The target is a YdhG-like domain-containing protein from Bacteroidota. The site combines helical surface with neighbouring loops, where hydrophobic side chains lie among charged ones.

Target sequence: MNNQVTEYIENAPIEQKEMMKIIRELIHQNVPNLIEEFKWNRPVFKTTKDFAYFQVNKNYLTLGFSMDIDKIIDPKNKLEGTGKTMRHIKLKHTTEIDRTELKTWFLAITNN

The binder is a 115-residue nanobody, starting from: EVQLVESGGGLVQAGESLRLSCAASGSLARILGMGWYRQPPGKQREGVAAILIGGKIQYAESVKGRFAISKANAKNTVYLQMNSLRPEDTAVYYCKVLVRRRGYWGQGTQVTVSS

The predicted pose of the binder on its target:
Amino acid sequence: MNNQVTEYIENAPIEQKEMMKIIRELIHQNVPNLIEEFKWNRPVFKTTKDFAYFQVNKNYLTLGFSMDIDKIIDPKNKLEGTGKTMRHIKLKHTTEIDRTELKTWFLAITNN
Amino acid sequence: EVQLVESGGGLVQAGESLRLSCAASGSLARILGMGWYRQPPGKQREGVAAILIGGKIQYAESVKGRFAISKANAKNTVYLQMNSLRPEDTAVYYCKVLVRRRGYWGQGTQVTVSS
Repeated sequence: MNNQVTEYIENAPIEQKEMMKIIRELIHQNVPNLIEEFKWNRPVFKTTKDFAYFQVNKNYLTLGFSMDIDKIIDPKNKLEGTGKTMRHIKLKHTTEIDRTELKTWFLAITNN
Repeated sequence: EVQLVESGGGLVQAGESLRLSCAASGSLARILGMGWYRQPPGKQREGVAAILIGGKIQYAESVKGRFAISKANAKNTVYLQMNSLRPEDTAVYYCKVLVRRRGYWGQGTQVTVSS
């Protein structure tokens, strides 16, 4: 657990704080050898390379992914972004967190 | 290492049904998900339906209630039952299988829905 990441989460608005706690736990449960970093004023998650980040916004949380889009399955078309290696989703409430979907994505993008 | 072959496409009238199948072969250990994408004429490929790890099923909003994804007990084949077809469902439909390290695509099967 990185202290700067914890501080970022604890200082966030209540809904984004709760969402980040849930997702942080999911990442730790499903990604062995996880390293948490704080850079670019945001939490970043990595193994051999960066694969995810948080960005708190006023009314939503951005969950970003550095991924090969061929390694994901997104039947609801939730991922946003136009590049080859970066996608994100925007979350307003904890009820929007699909734990199985995120587990699938984290396993795929971290080669687990 | 993984090959996917789609079948079942064709030309149908609005309101009719089609069933797509996708047979997978090769190194299929550690499948994380199986599903369907489609590419409408002049548009980007978009998700349609998938079976995720643990058997969880997801649908694109535009097909929910009309399409049903399933997987054969004999393994390695995923189906897409497409009911109440509309002209906007016209697309090349692609099977996708997500294995631990790589996604694989089929060659695509054309579905054309006329009014």

Numbering runs sequentially along each chain, with no antibody scheme applied. All structures and binding effects here are model predictions, and experiments might show otherwise. Each design makes one substitution in the parent, the best design so far.

The first design is L52F in CDR2, where the leucine rests against target T100 and E101. It ranks lower than the starting sequence, which remains the parent. The phenylalanine keeps target T100 and reaches P75 and T104, but leaves E101. The ring may suit this space less well than a smaller aliphatic side chain.

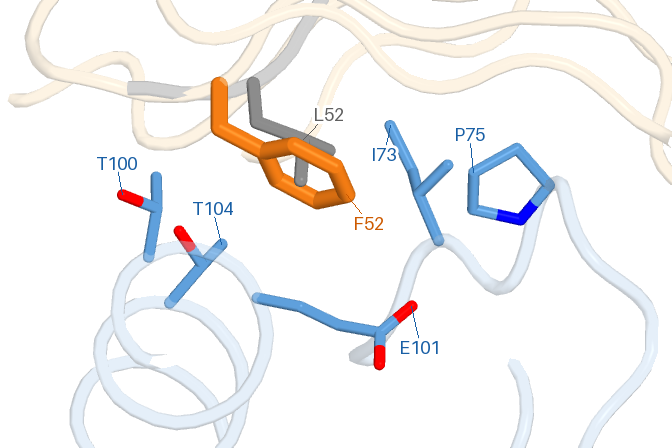
L52F beside target I73, P75, T100, E101 and T104, with the old side chain in gray, the new one in orange and target residues in blue. Here and below, any dashes link polar atoms that lie close in one sampled model; the description keeps to bonds found in a majority of the models.

K56Y replaces a CDR2 lysine that forms a salt bridge with target D98 and touches T100. The substitution is predicted to improve binding and is carried forward. The tyrosine hydrogen-bonds to target D98 and lies against both D98 and T100, while binder L52 loses target E101. A polar bond combined with a broad ring surface probably more than repays the lost charge pair.

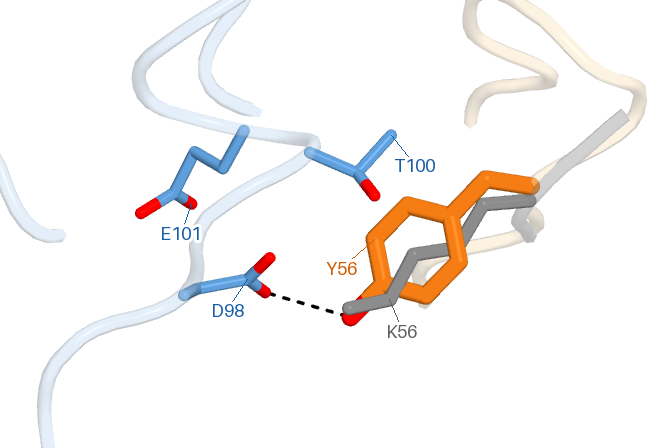
K56Y with target D98, T100 and E101.

I53V shortens a CDR2 side chain that leans on target K103 and T104. This design underperforms the parent in silico. The valine only grazes target T100 and T104, which suggests that isoleucine's extra carbon is needed to reach the helix.

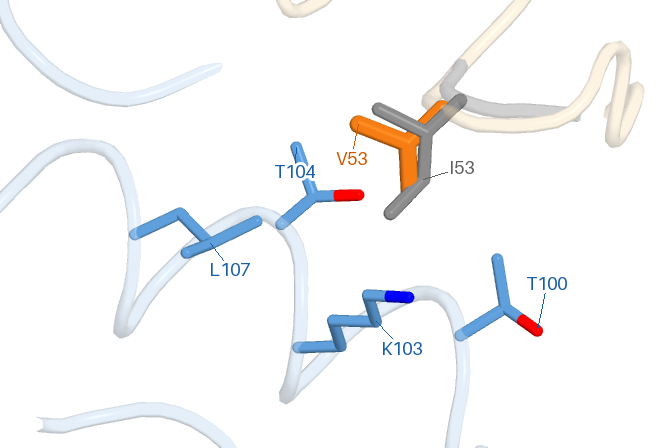
I53V near target T100, K103, T104 and L107.

Q58F changes a CDR2 glutamine that contacts target P75 and K76 and hydrogen-bonds to D98 and E101. It ranks far lower. The ring meets target P75, T100 and E101 but cannot make either bond. Binder Y56 also loses its bond to target D98, so the bulk may be unsettling nearby contacts.

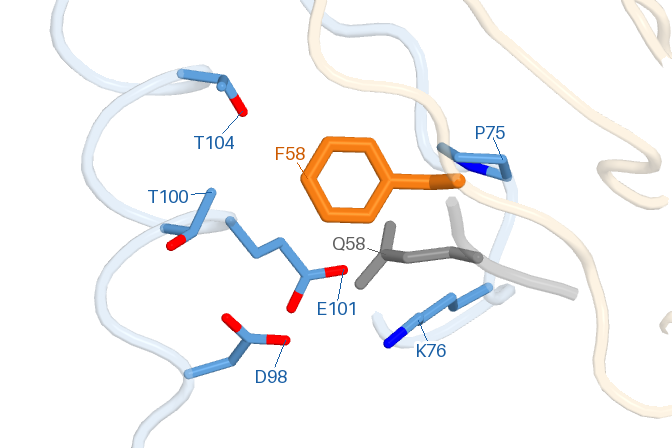
Q58F among target P75, K76, D98, T100, E101 and T104.

In CDR3, R100G removes a side chain that lies against target N111 in the parent. The change is predicted to impair binding. Glycine makes only a glancing contact with target A108, and the backbone bond between binder A60 and target P75 disappears. Lost reach and a looser loop could both contribute.

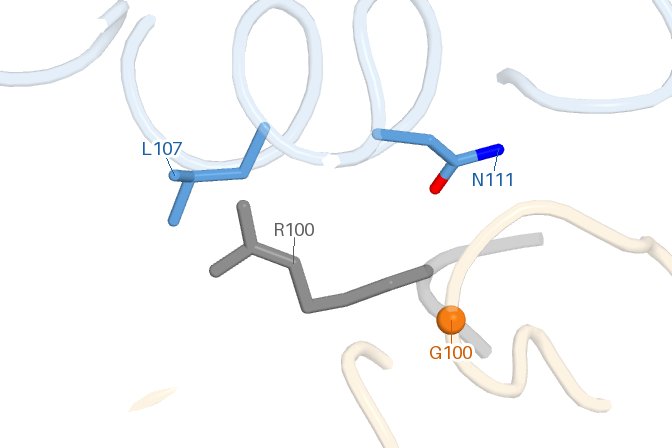
R100G with target L107 and N111.

G35T adds a side chain at a CDR1 position that just brushes target I73. The design underperforms by a wide margin in silico. Threonine now packs against I73, but binder A50 loses its own contact there, and binder A60 and K96 lose bonds to the target backbone at P75 and I72. The added volume seems to disturb an already close fit.

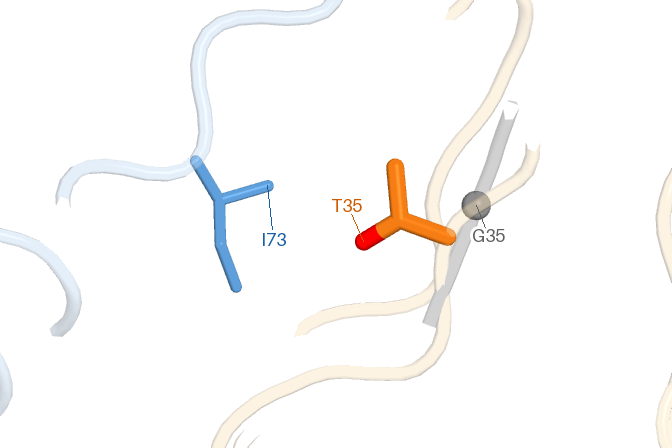
G35T next to target I73.

A50I enlarges a CDR2 alanine that sits against target I73 and P75. It ranks far below the parent. The variant cannot be placed reliably on the target, so there are no new contacts to interpret. A plausible reading is that the space takes a methyl group but not a larger, branched chain.

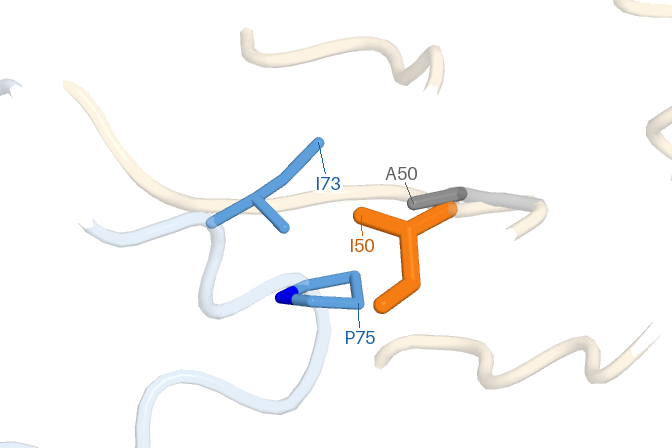
A50I laid onto the parent's pose, with target I73 and P75.

In CDR1, L32Y replaces a leucine in contact with target L107 and A108. This design outperforms the parent in silico and takes its place, now carrying both K56Y and L32Y. The tyrosine retains both contacts and extends to target N112, hydrogen-bonding to its backbone. It likely helps by adding a polar anchor while keeping the hydrophobic patch covered.

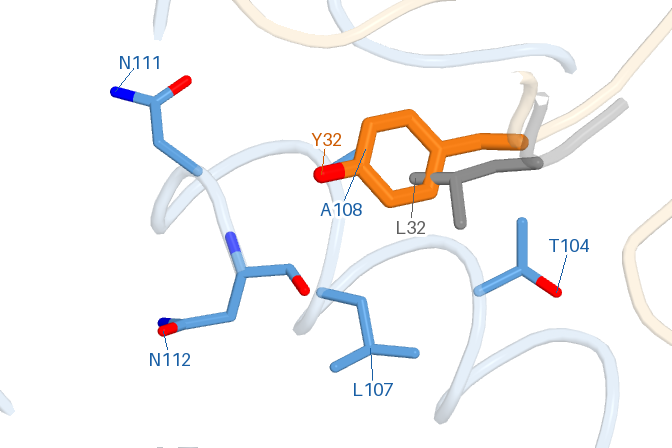
L32Y with target T104, L107, A108, N111 and N112.

I53V is tried on this new parent, where the isoleucine still touches target K103 and T104. Here it is predicted to impair binding sharply. Valine holds only T104, again consistent with too short a reach. The contacts do not explain why the penalty is larger this time.

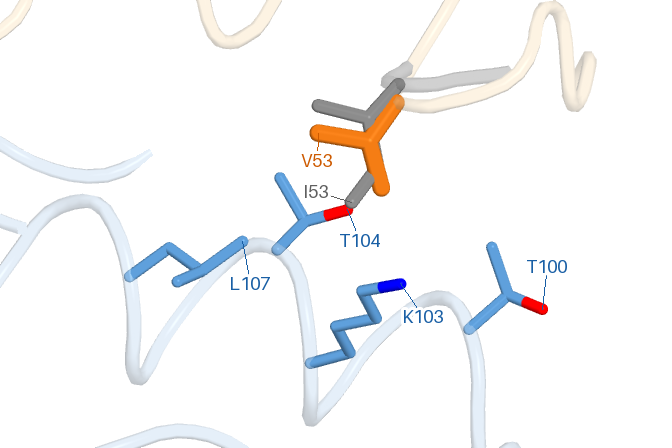
I53V in the L32Y background, near target T100, K103, T104 and L107.

Q58M revisits the glutamine that spans from target P75 and K76 to the acidic D98 and E101. The design ranks much lower. Methionine touches target P75, K76 and E101 but forms neither hydrogen bond. Its flexible chain may not pack firmly enough to make up for them.

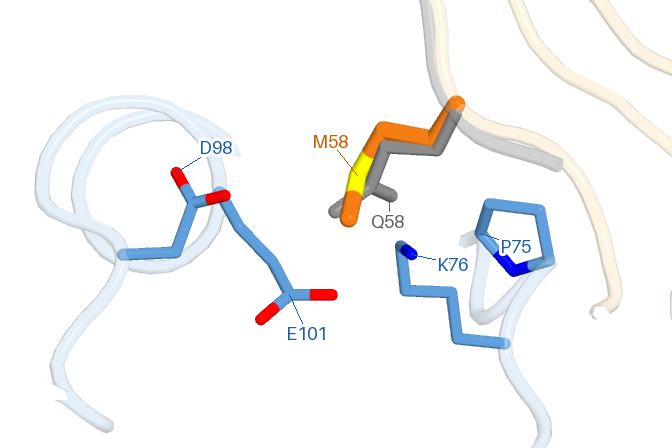
Q58M with target P75, K76, D98 and E101.

G35S puts a small polar side chain on the glycine that skims target I73. It underperforms heavily in silico. Serine contacts I73, while binder A50, L98 and R100 lose target I73, I72 and N111, respectively. Serine and threonine both cost A50 the same contact, suggesting that there is little room for a side chain at position 35.

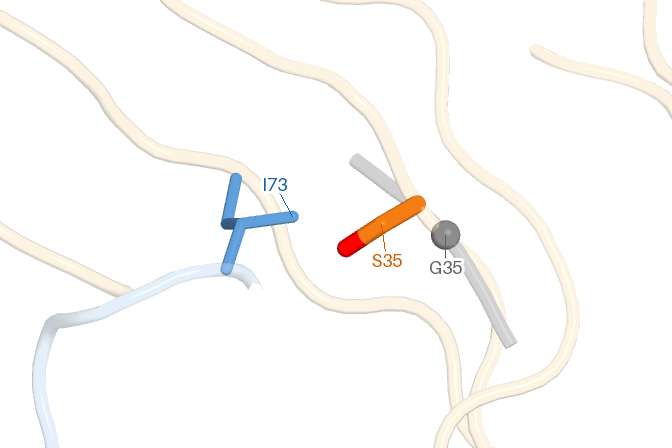
G35S next to target I73.

G103E alters a CDR3 glycine whose backbone hydrogen-bonds to the backbone of target D70. The substitution is predicted to impair binding severely. The glutamate lies against D70, bringing two negative charges together, and several packing contacts shift elsewhere. Repulsion is the likeliest cause, though the loss of glycine's backbone freedom may also matter.

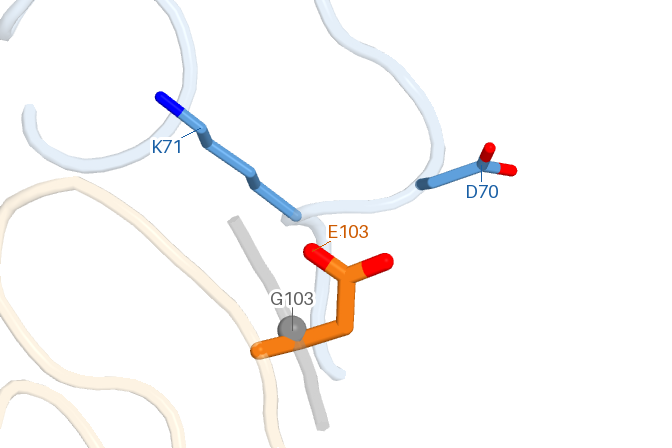
G103E beside target D70 and K71.

R100N swaps the arginine resting on target N111 for a shorter, neutral residue. It ranks far lower. Asparagine finds no stable partner, and although binder R101 picks up target N111, binder L98 loses target A108. Together with the glycine result, this points to a need for arginine's length, its charge or both.

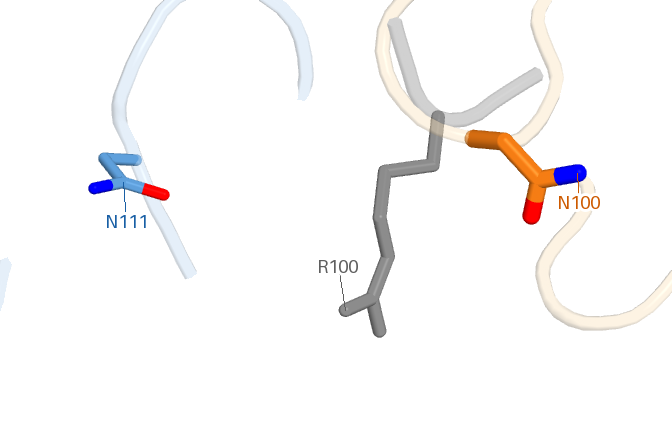
R100N with target N111.

Y32E replaces the tyrosine that covers target L107 and A108 and bonds to the N112 backbone. In silico, the design greatly underperforms the parent. Glutamate gives up all of these contacts and scarcely reaches target T104. A carboxylate is probably a poor match for a hydrophobic patch, and it cannot donate a hydrogen bond as the tyrosine hydroxyl can.

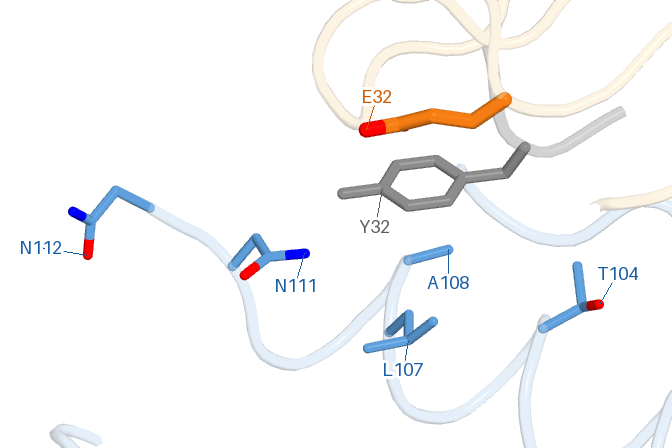
Y32E with target T104, L107, A108, N111 and N112.

Q58L puts a branched aliphatic residue where glutamine touches target P75 and K76 and bonds to D98 and E101. It ranks about level with the parent and is not carried forward. Leucine contacts target P75, K76 and E101, and binder L52, K96 and R101 gain target E101, D70 and N111, respectively. The hydrogen bonds thus appear replaceable when packing compensates. Methionine touches the same target residues, so the difference may lie in leucine's shape or in those gains elsewhere.

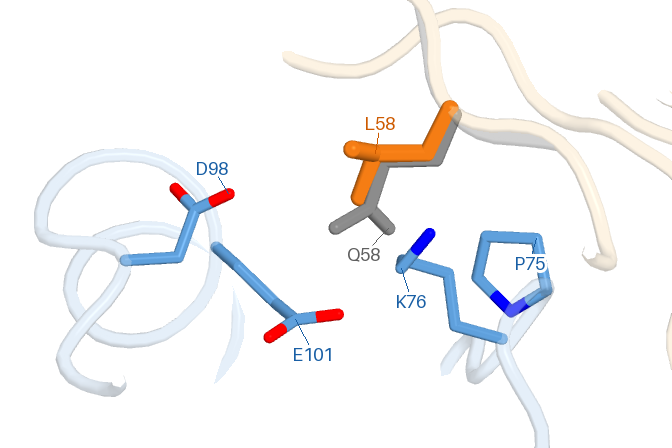
Q58L with target P75, K76, D98 and E101.

L98V trims a CDR3 leucine that contacts target K71, I72, I73 and A108. The design ranks higher and becomes the parent. Valine keeps only target K71, while binder L52 gains target I73. The smaller residue may let the surfaces settle together more comfortably, but the contacts alone do not account for the gain.

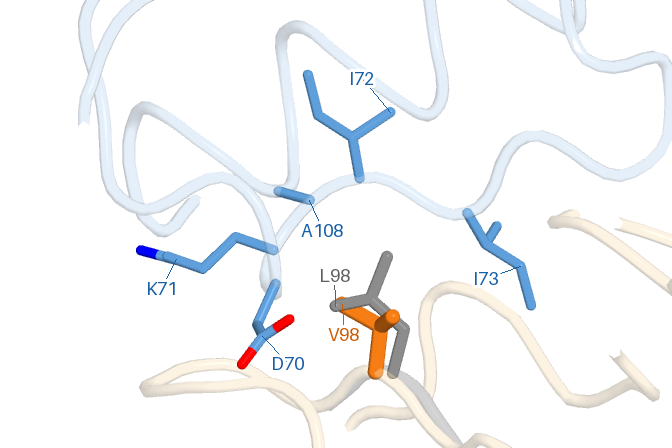
L98V among target D70, K71, I72, I73 and A108.

The best design overall combines L32Y, K56Y and L98V. It ranks far higher than the starting nanobody, and its interface is predicted with confidence.

Final sequence: EVQLVESGGGLVQAGESLRLSCAASGSLARIYGMGWYRQPPGKQREGVAAILIGGYIQYAESVKGRFAISKANAKNTVYLQMNSLRPEDTAVYYCKVVVRRRGYWGQGTQVTVSS

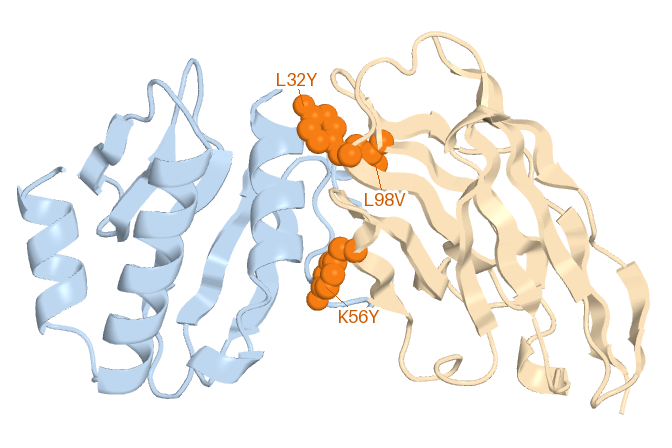
The final complex, with the target in pale blue, the binder in pale orange and the side chains of binder Y32, Y56 and V98 as orange spheres.

Against this target, the predictions favor tyrosine at two binder positions where a side chain can both pack and hydrogen-bond. Y32 covers target L107 and A108 and reaches the N112 backbone, while Y56 engages target D98 and T100. Along the helix bearing target E101, K103 and T104, they favor the aliphatic binder residues L52 and I53. Binder position 58 takes glutamine, which bonds to target D98 and E101, or leucine about equally well. In CDR3, the preference is for a compact valine at 98 against target K71 and a long arginine at 100 reaching target N111.

The target stretch from D70 to N77 is held largely by hydrogen bonds involving backbone atoms, made by binder Y37, G47, K96 and R100; the first three are untested by substitution. Close to this stretch, the predictions favor keeping binder G35, A50 and G103 small. They disfavor phenylalanine at 52 or 58, methionine at 58, shorter side chains at 53 or 100, and glutamate facing either target D70 or the L107 and A108 patch.